How can a binder cover greasy side chains without stranding the charges and backbone groups beside them, which would otherwise bond with water? That is the problem at this site on a DUF3107 domain-containing protein from Corynebacterium, where helix, strand and loop meet. The binder is a nanobody, numbered sequentially along its chain. Every structure here, and every gain, loss or tie, is a computational estimate rather than a measurement.

Target sequence: MQIKIGFTHNTRELQITSEKTQDEVLDQVRSFLADTNPAGTLELEGLKGTRHIVLREHVAYVEVGSASQGTVGFL

Starting nanobody: QVQLQQSGGGLVQAGGSLRLSCAASGRTSSTYAMGWFRQAPGKEREFVGGINRSNGRTTYADSVRGRFTISRDDAKATVYLQMNSLKPEDTAVYYCATREILSVGGLVSSKRIWGQGTQVTVSS

This is the structural model for those sequences.
């Protein structure tokens, strides 16, 4: 399952392949984006134990479950 | 459409206390946290503290830890900032804030919503 993260200050997306379900990731992402603390981080696990950490204040959007459609542009 | 209505500010002597309120109305089901920020004259707006609505966890800036307490009343969709042992440097306009989650299919983003602000003035 694919996760795409867009940033407020960068045109490149971070793309992560996750073994978690769409619902697990959506719950995590909604909680992350809803928090008001600007210093907060989100950590997502990719394949082979890789880890990706992003700051809440840098994230513009997260797209979850795009594996069947491949390249969905954004916003 | 979430709106935030603040109350409870004012003038207080150093060492005193105030409680600020922030009531949310509208589509509050898409908001999961409430936060407090403040802006002193000539300074940038800074995070004071916040509360996670789902589990009640609170976070505080170091400058207010131990003096300020955030609590909630879920039935009224209201959060409170209890400010104790106030100092002149706590003088600022205080804002409550939340983030409204916007979700279309698998695409999730958020929009920050601010209260109107309330003045807190701490005299020496």
């Amino acid at each position: 399952m694919q996760i795409k993260i867009g940033f407020t200050h960068n045109t490149r997306e971070l793309q992560i392949t996750s073994e978690k379900t769409q619902d697990e990731v959506l719950d995590q992402v909604r909680s992350f984006l809803a928090d008001t603390n600007p210093a907060g981080t989100l950590e997502l696990e990719g394949l082979k134990g890789t880890r990706h950490i992003v700051l809440r204040e840098h994230v513009a959007y997260v797209e979850v479950g795009s594996a069947s459609q491949g390249t969905v542009g954004f916003l | 459409q979430v709106q935030l209505q603040q109350s409870g500010g004012g003038l207080v002597q150093a060492g005193g206390s105030l409680r600020l309120s922030c009531a949310a109305s509208g589509r509050t089901s898409s908001t999961y946290a409430m936060g407090w920020f403040r802006q002193a004259p000539g300074k940038e707006r800074e995070f004071v503290g916040g509360i996670n609505r789902s589990n009640g966890r609170t976070t505080y800036a170091d400058s207010v830890r131990g003096r300020f307490t955030i609590s909630r009343d879920d039935a009224k969709a209201t959060v409170y900032l209890q400010m104790n042992s106030l100092k002149p440097e706590d003088t600022a306009v205080y804002y409550c804030a939340t983030r409204e989650i916007l979700s279309v299919g698998g695409l999730v983003s958020s929009k920050r919503i601010w209260g109107q602000g309330t003045q807190v003035t701490v005299s020496s």

Each mutant is made from the best design so far and compared with it. Mutated residues always belong to the binder.

## Position 106

In CDR3, Gly106 forms a backbone hydrogen bond with the target's Val64. What does Gly106 to Lys do?

It is predicted to impair binding and is dropped. No reliable pose emerges, so the cause is uncertain, but the loop may need glycine's flexibility to meet the strand.

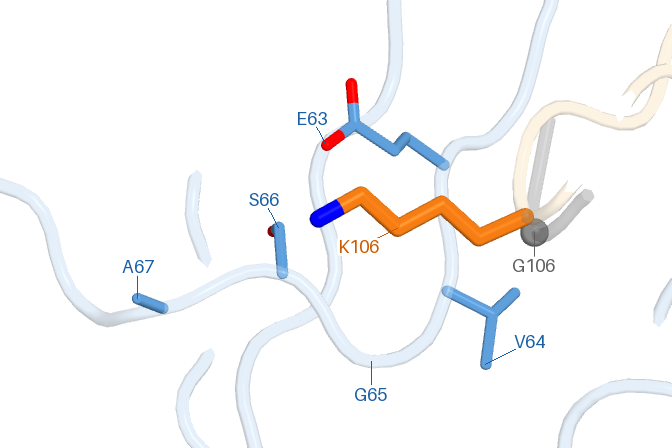
Gly106 to Lys near target Glu63 and Val64, with the old side chain gray, the new one orange and target residues blue. Each close-up shows one of several predicted models, with close polar atoms joined by dashes; the text follows the consensus of the predictions, so the two can differ.

## Position 59

Thr59 in CDR2 only grazes the target's Asn37. Does Thr59 to Gly matter?

The mutant scores below the starting design and is discarded. Its placement is uncertain, and so faint a contact does not explain the loss.

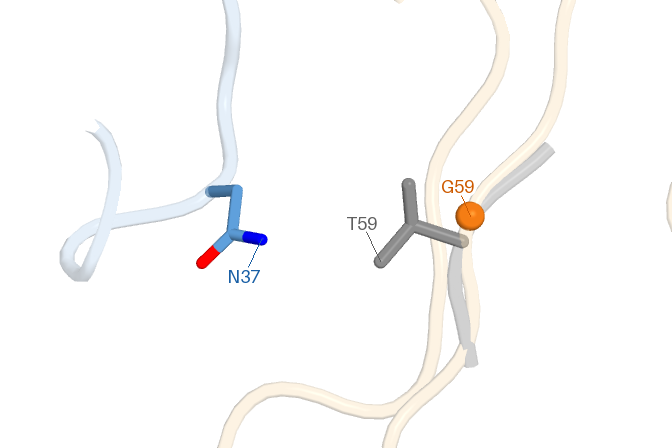
Thr59 to Gly near target Asn37.

## Position 107

Leu107 in CDR3 rests against the target's Tyr61 and Glu63. How does Leu107 to Ile fare?

It is predicted to be harmless but brings no gain, so leucine stays. Isoleucine touches the same residues, suggesting that this surface is indifferent to where the side chain branches.

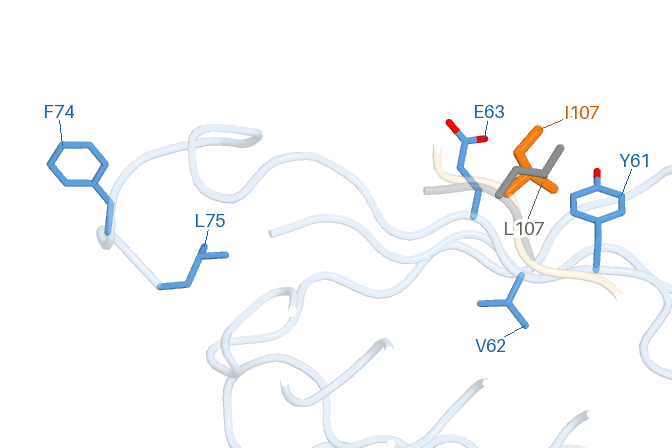
Leu107 to Ile beside target Tyr61 and Glu63.

## Position 110

Ser110 in CDR3 brushes the target's Leu33. What follows from Ser110 to Thr?

Predicted binding is about unchanged, and serine is retained. Threonine packs against target Leu33 and Ala60 and makes a backbone hydrogen bond with Ala60. Binder Arg99 gains contact with Leu33 while binder Val108 loses it, so the changes may cancel.

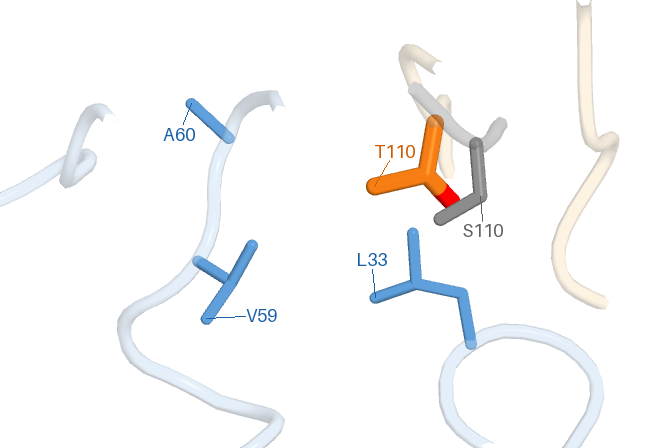
Ser110 to Thr beside target Leu33 and Ala60.

## Position 109

Ser109 in CDR3 lies against the target's Tyr61. What is the effect of Ser109 to Gly?

The mutation is predicted to be harmful and is rejected. There is no dependable pose to inspect, though glycine might both give up the tyrosine contact and loosen the loop.

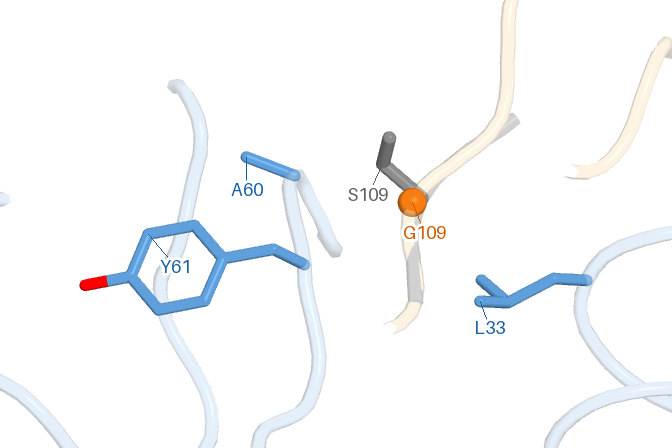
Ser109 to Gly near target Tyr61.

## Position 32

Tyr32 in CDR1 packs against Ala34 of the target helix. How does Tyr32 to Arg compare?

It is predicted to improve binding and is carried forward. Arginine keeps the Ala34 contact and adds a hydrogen bond to target Ser31. That bond may help, but so may simply removing the rigid aromatic ring.

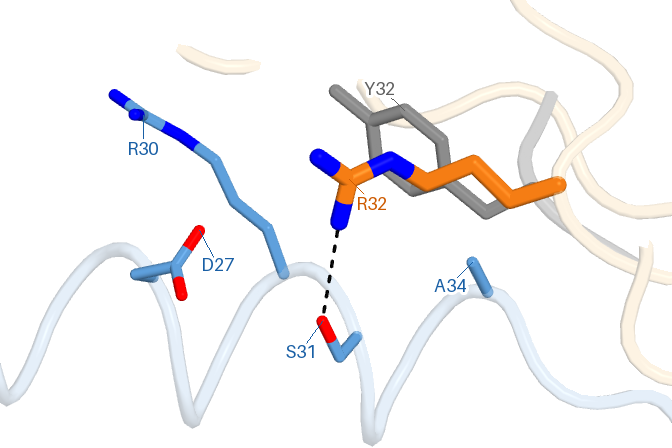
Tyr32 to Arg beside target Ser31 and Ala34.

## Position 108

Val108 in CDR3 touches the target's Val29 and Leu33, and its backbone bonds to that of Val62. What happens with Val108 to Leu?

This mutant scores above the best design so far and replaces it. Leucine keeps the backbone bond but packs against target Leu26 and Arg30, so its longer reach may fit the helix better. Elsewhere, binder Ser110 gains a hydrogen bond to target Arg56, binder Arg99 presses against that same positive residue, and binder Ala33 leaves target Asp35.

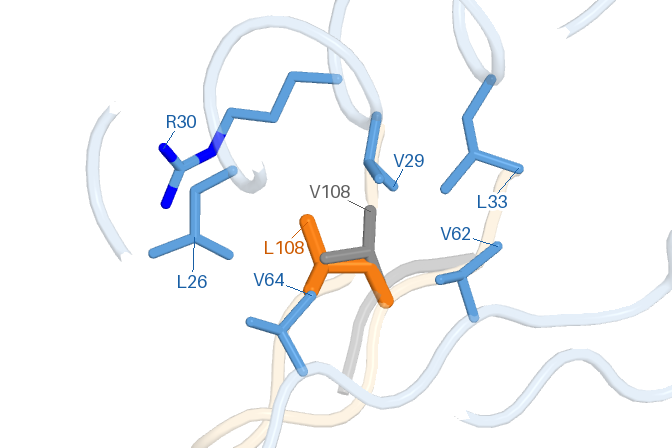
Val108 to Leu among target Leu26, Val29, Arg30, Leu33 and Val62.

## Position 33

The binder's Ala33, in CDR1, makes only faint contact with the target's Ala34 and Thr36. What does Ala33 to Gln change?

The mutant scores about level with the best design so far and is not kept. Glutamine packs against Ala34, but its amide finds no hydrogen-bond partner on the target, which may be why it adds nothing.

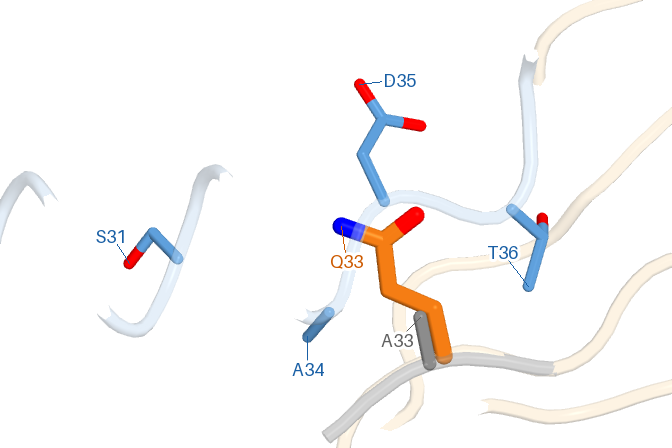
Ala33 to Gln near target Ala34 and Thr36.

## Position 110 again

Ser110 now packs against the target's Leu33 and hydrogen-bonds to both the Leu33 backbone and Arg56. How does Ser110 to Thr fare in this setting?

It is predicted to impair binding severely, so serine stays. Threonine keeps the packing but loses both bonds, perhaps because its methyl group forces the hydroxyl out of line. A mutation tolerated earlier can become costly once the surrounding contacts shift.

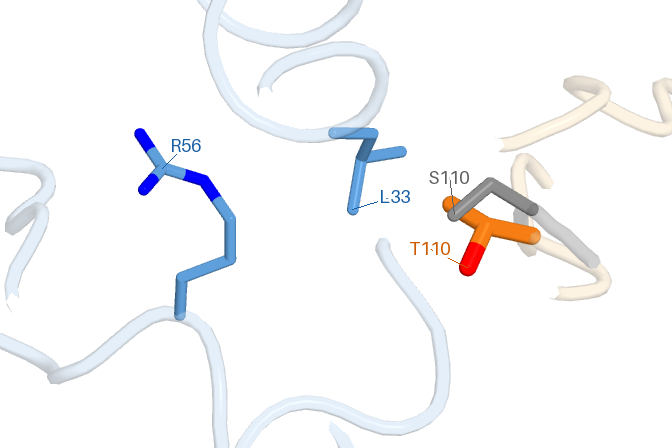
Ser110 to Thr beside target Leu33 and Arg56.

## Position 34

Met34 in CDR1 is at the fringe of contact with the target's Thr36. Does Met34 to Ile make a difference?

The prediction is essentially unchanged, and methionine remains. Isoleucine is just as marginal a neighbor of Thr36, so this position probably contributes little directly.

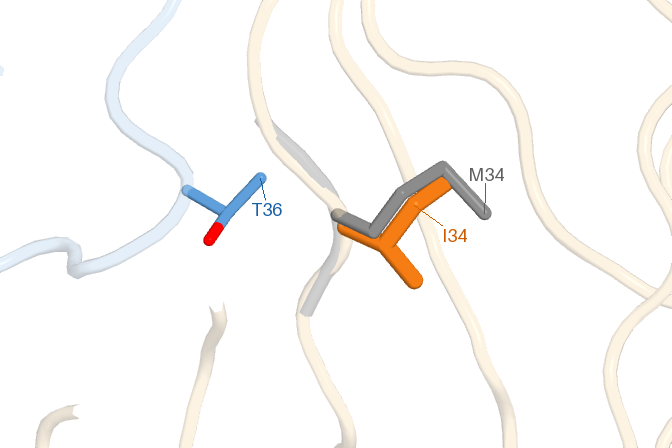
Met34 to Ile near target Thr36.

## Position 32 again

Arg32 packs against the target's Ala34 and now sits near the similarly charged Arg30. What comes of Arg32 to Gly?

It is predicted to be harmless, without being helpful, so arginine stays. Glycine only skims Ala34, but relief from repulsion may offset the lost packing. The tie also suggests that the earlier gain owed something to removing tyrosine.

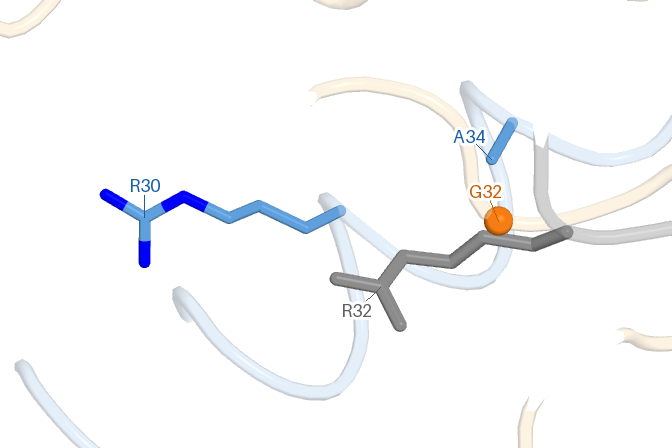
Arg32 to Gly near target Arg30 and Ala34.

## Position 109 again

Ser109 still rests on the target's Tyr61. Where does Ser109 to Leu lead?

The mutant scores below the best design so far and is set aside. Leucine also packs against Tyr61, so the contacts offer no explanation. With glycine losing too, the position may need a side chain, but a small one.

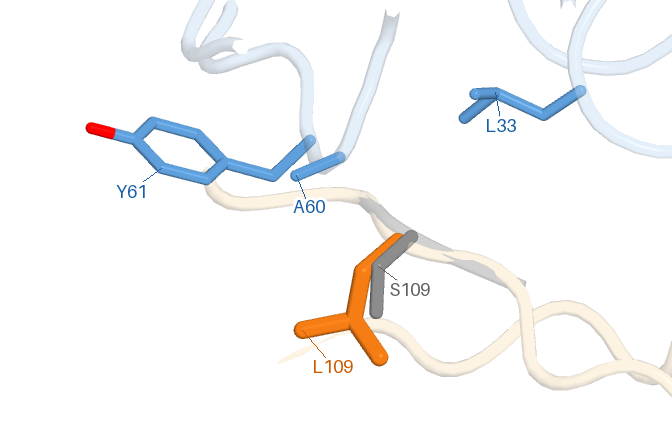
Ser109 to Leu beside target Tyr61.

## Position 99

Arg99 in CDR3 hydrogen-bonds to the backbone of the target's Asp35 and packs against Ala34 and the positive Arg56. What does Arg99 to Asn do?

The mutation is predicted to be helpful and is adopted. Asparagine keeps the Ala34 contact and bonds to the backbones of both target Leu33 and Asp35, while binder Ser110 gives up its bond to Leu33. A neutral amide probably suits this spot because it donates hydrogen bonds without repelling Arg56.

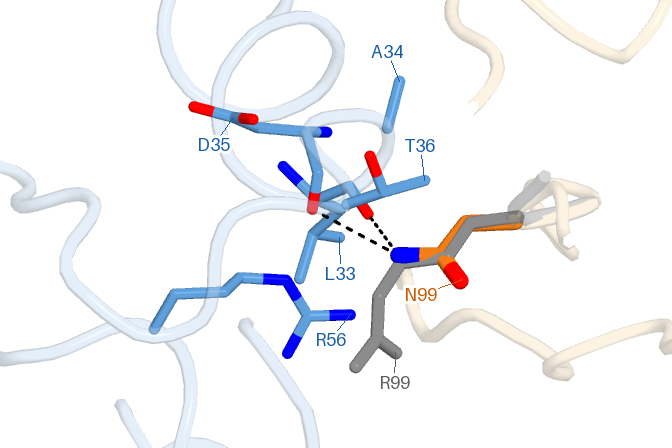
Arg99 to Asn among target Leu33, Ala34, Asp35 and Arg56.

## Positions 52 and 107

Asn52 in CDR2 has no consistent target contact, and Leu107 lies against the target's Tyr61 and Glu63. What happens when Asn52 to Met and Leu107 to Arg are made together?

The pair is predicted to improve binding, and both are kept. Methionine packs against target Asp35. Arginine preserves leucine's contacts and forms salt bridges with target Glu13 and Glu63. Meanwhile, binder Gly106 loses its bond to Val64, and binder Leu108 loses contact with Leu26 and Arg30. Charge pairing is a plausible contributor, but neither mutation is tested alone, so neither can take the credit.

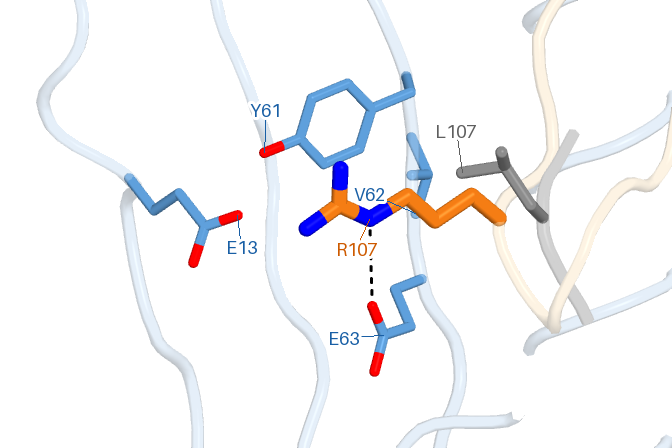
Leu107 to Arg beside target Glu13, Tyr61 and Glu63.

## Position 99 again

Asn99 bonds to the backbones of the target's Leu33 and Asp35 and touches Ala34. How does Asn99 to Asp compare?

It scores far below the best design so far and is rejected. Only the Ala34 contact survives, while binder Ile101 loses target Arg30 and binder Ser110 loses target Leu33. Aspartate has nearly asparagine's shape but cannot donate hydrogen bonds, so it probably leaves a negative charge facing backbone carbonyls.

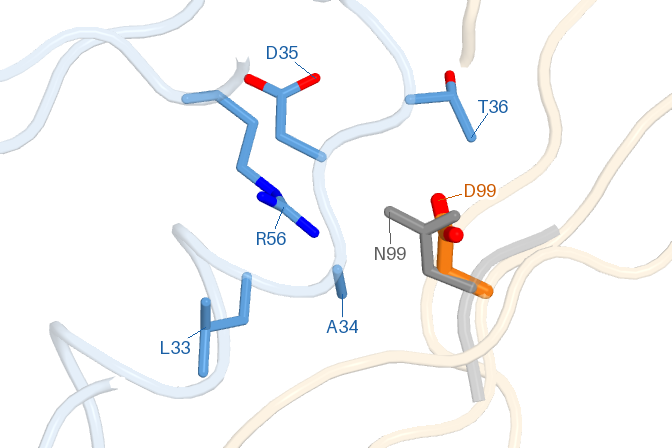
Asn99 to Asp among target Leu33, Ala34 and Asp35.

## Position 35

Gly35 in CDR1 sits just within reach of the target's Thr36. What is the result of Gly35 to Met?

It is predicted to be very harmful, and glycine stays. Methionine packs against Thr36, but the binder's Phe37, Phe47 and Asn99 lose their contacts with target Thr36, Asn37 and Ala34, respectively. The added bulk seems to wedge the surfaces apart.

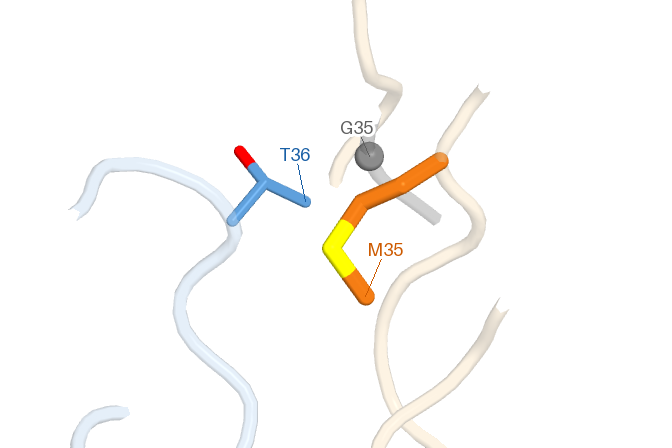
Gly35 to Met beside target Thr36.

## What this target wants

The best design overall carries Tyr32 to Arg, Asn52 to Met, Arg99 to Asn, Leu107 to Arg and Val108 to Leu. It scores far above the start, and its interface is modelled with confidence.

Final nanobody: QVQLQQSGGGLVQAGGSLRLSCAASGRTSSTRAMGWFRQAPGKEREFVGGIMRSNGRTTYADSVRGRFTISRDDAKATVYLQMNSLKPEDTAVYYCATNEILSVGGRLSSKRIWGQGTQVTVSS

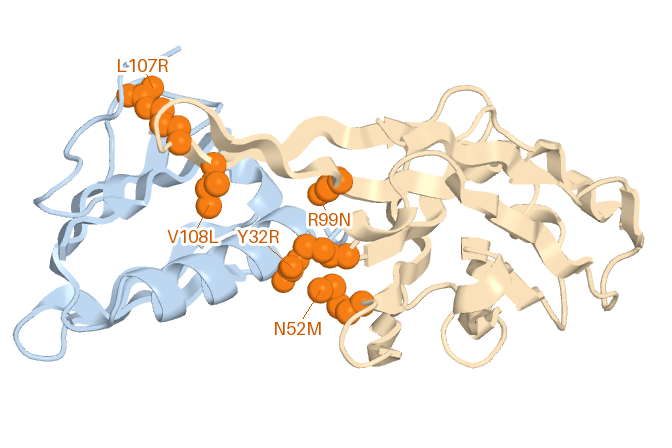
The whole final complex, with the target pale blue, the binder pale orange and side chains that differ from the start as orange spheres.

The predictions favor a CDR3 that engages both the target's strand and its helix. Along the strand, they favor glycine at binder position 106, leucine at 108 with its backbone bonded to target Val62, and a small serine at 109 against Tyr61. Arginine at 107, facing Glu13 and Glu63, is supported only together with methionine at 52.

Near the helix end, they favor a neutral hydrogen-bond donor at 99 for the target backbone and serine at 110 for Arg56, with binder Ile101 packed against Arg30 and Ala34. Position 32 does better with arginine than tyrosine, though glycine serves about as well. Framework Phe37 and Phe47 cover the target loop from Thr36 to Pro38, and glycine at 35 appears to leave them room.

The predictions argue against bulk at 35, either charge tried at 99, lysine at 106, glycine at 59, glycine or leucine at 109, and threonine at 110 once serine's hydrogen bonds are in place.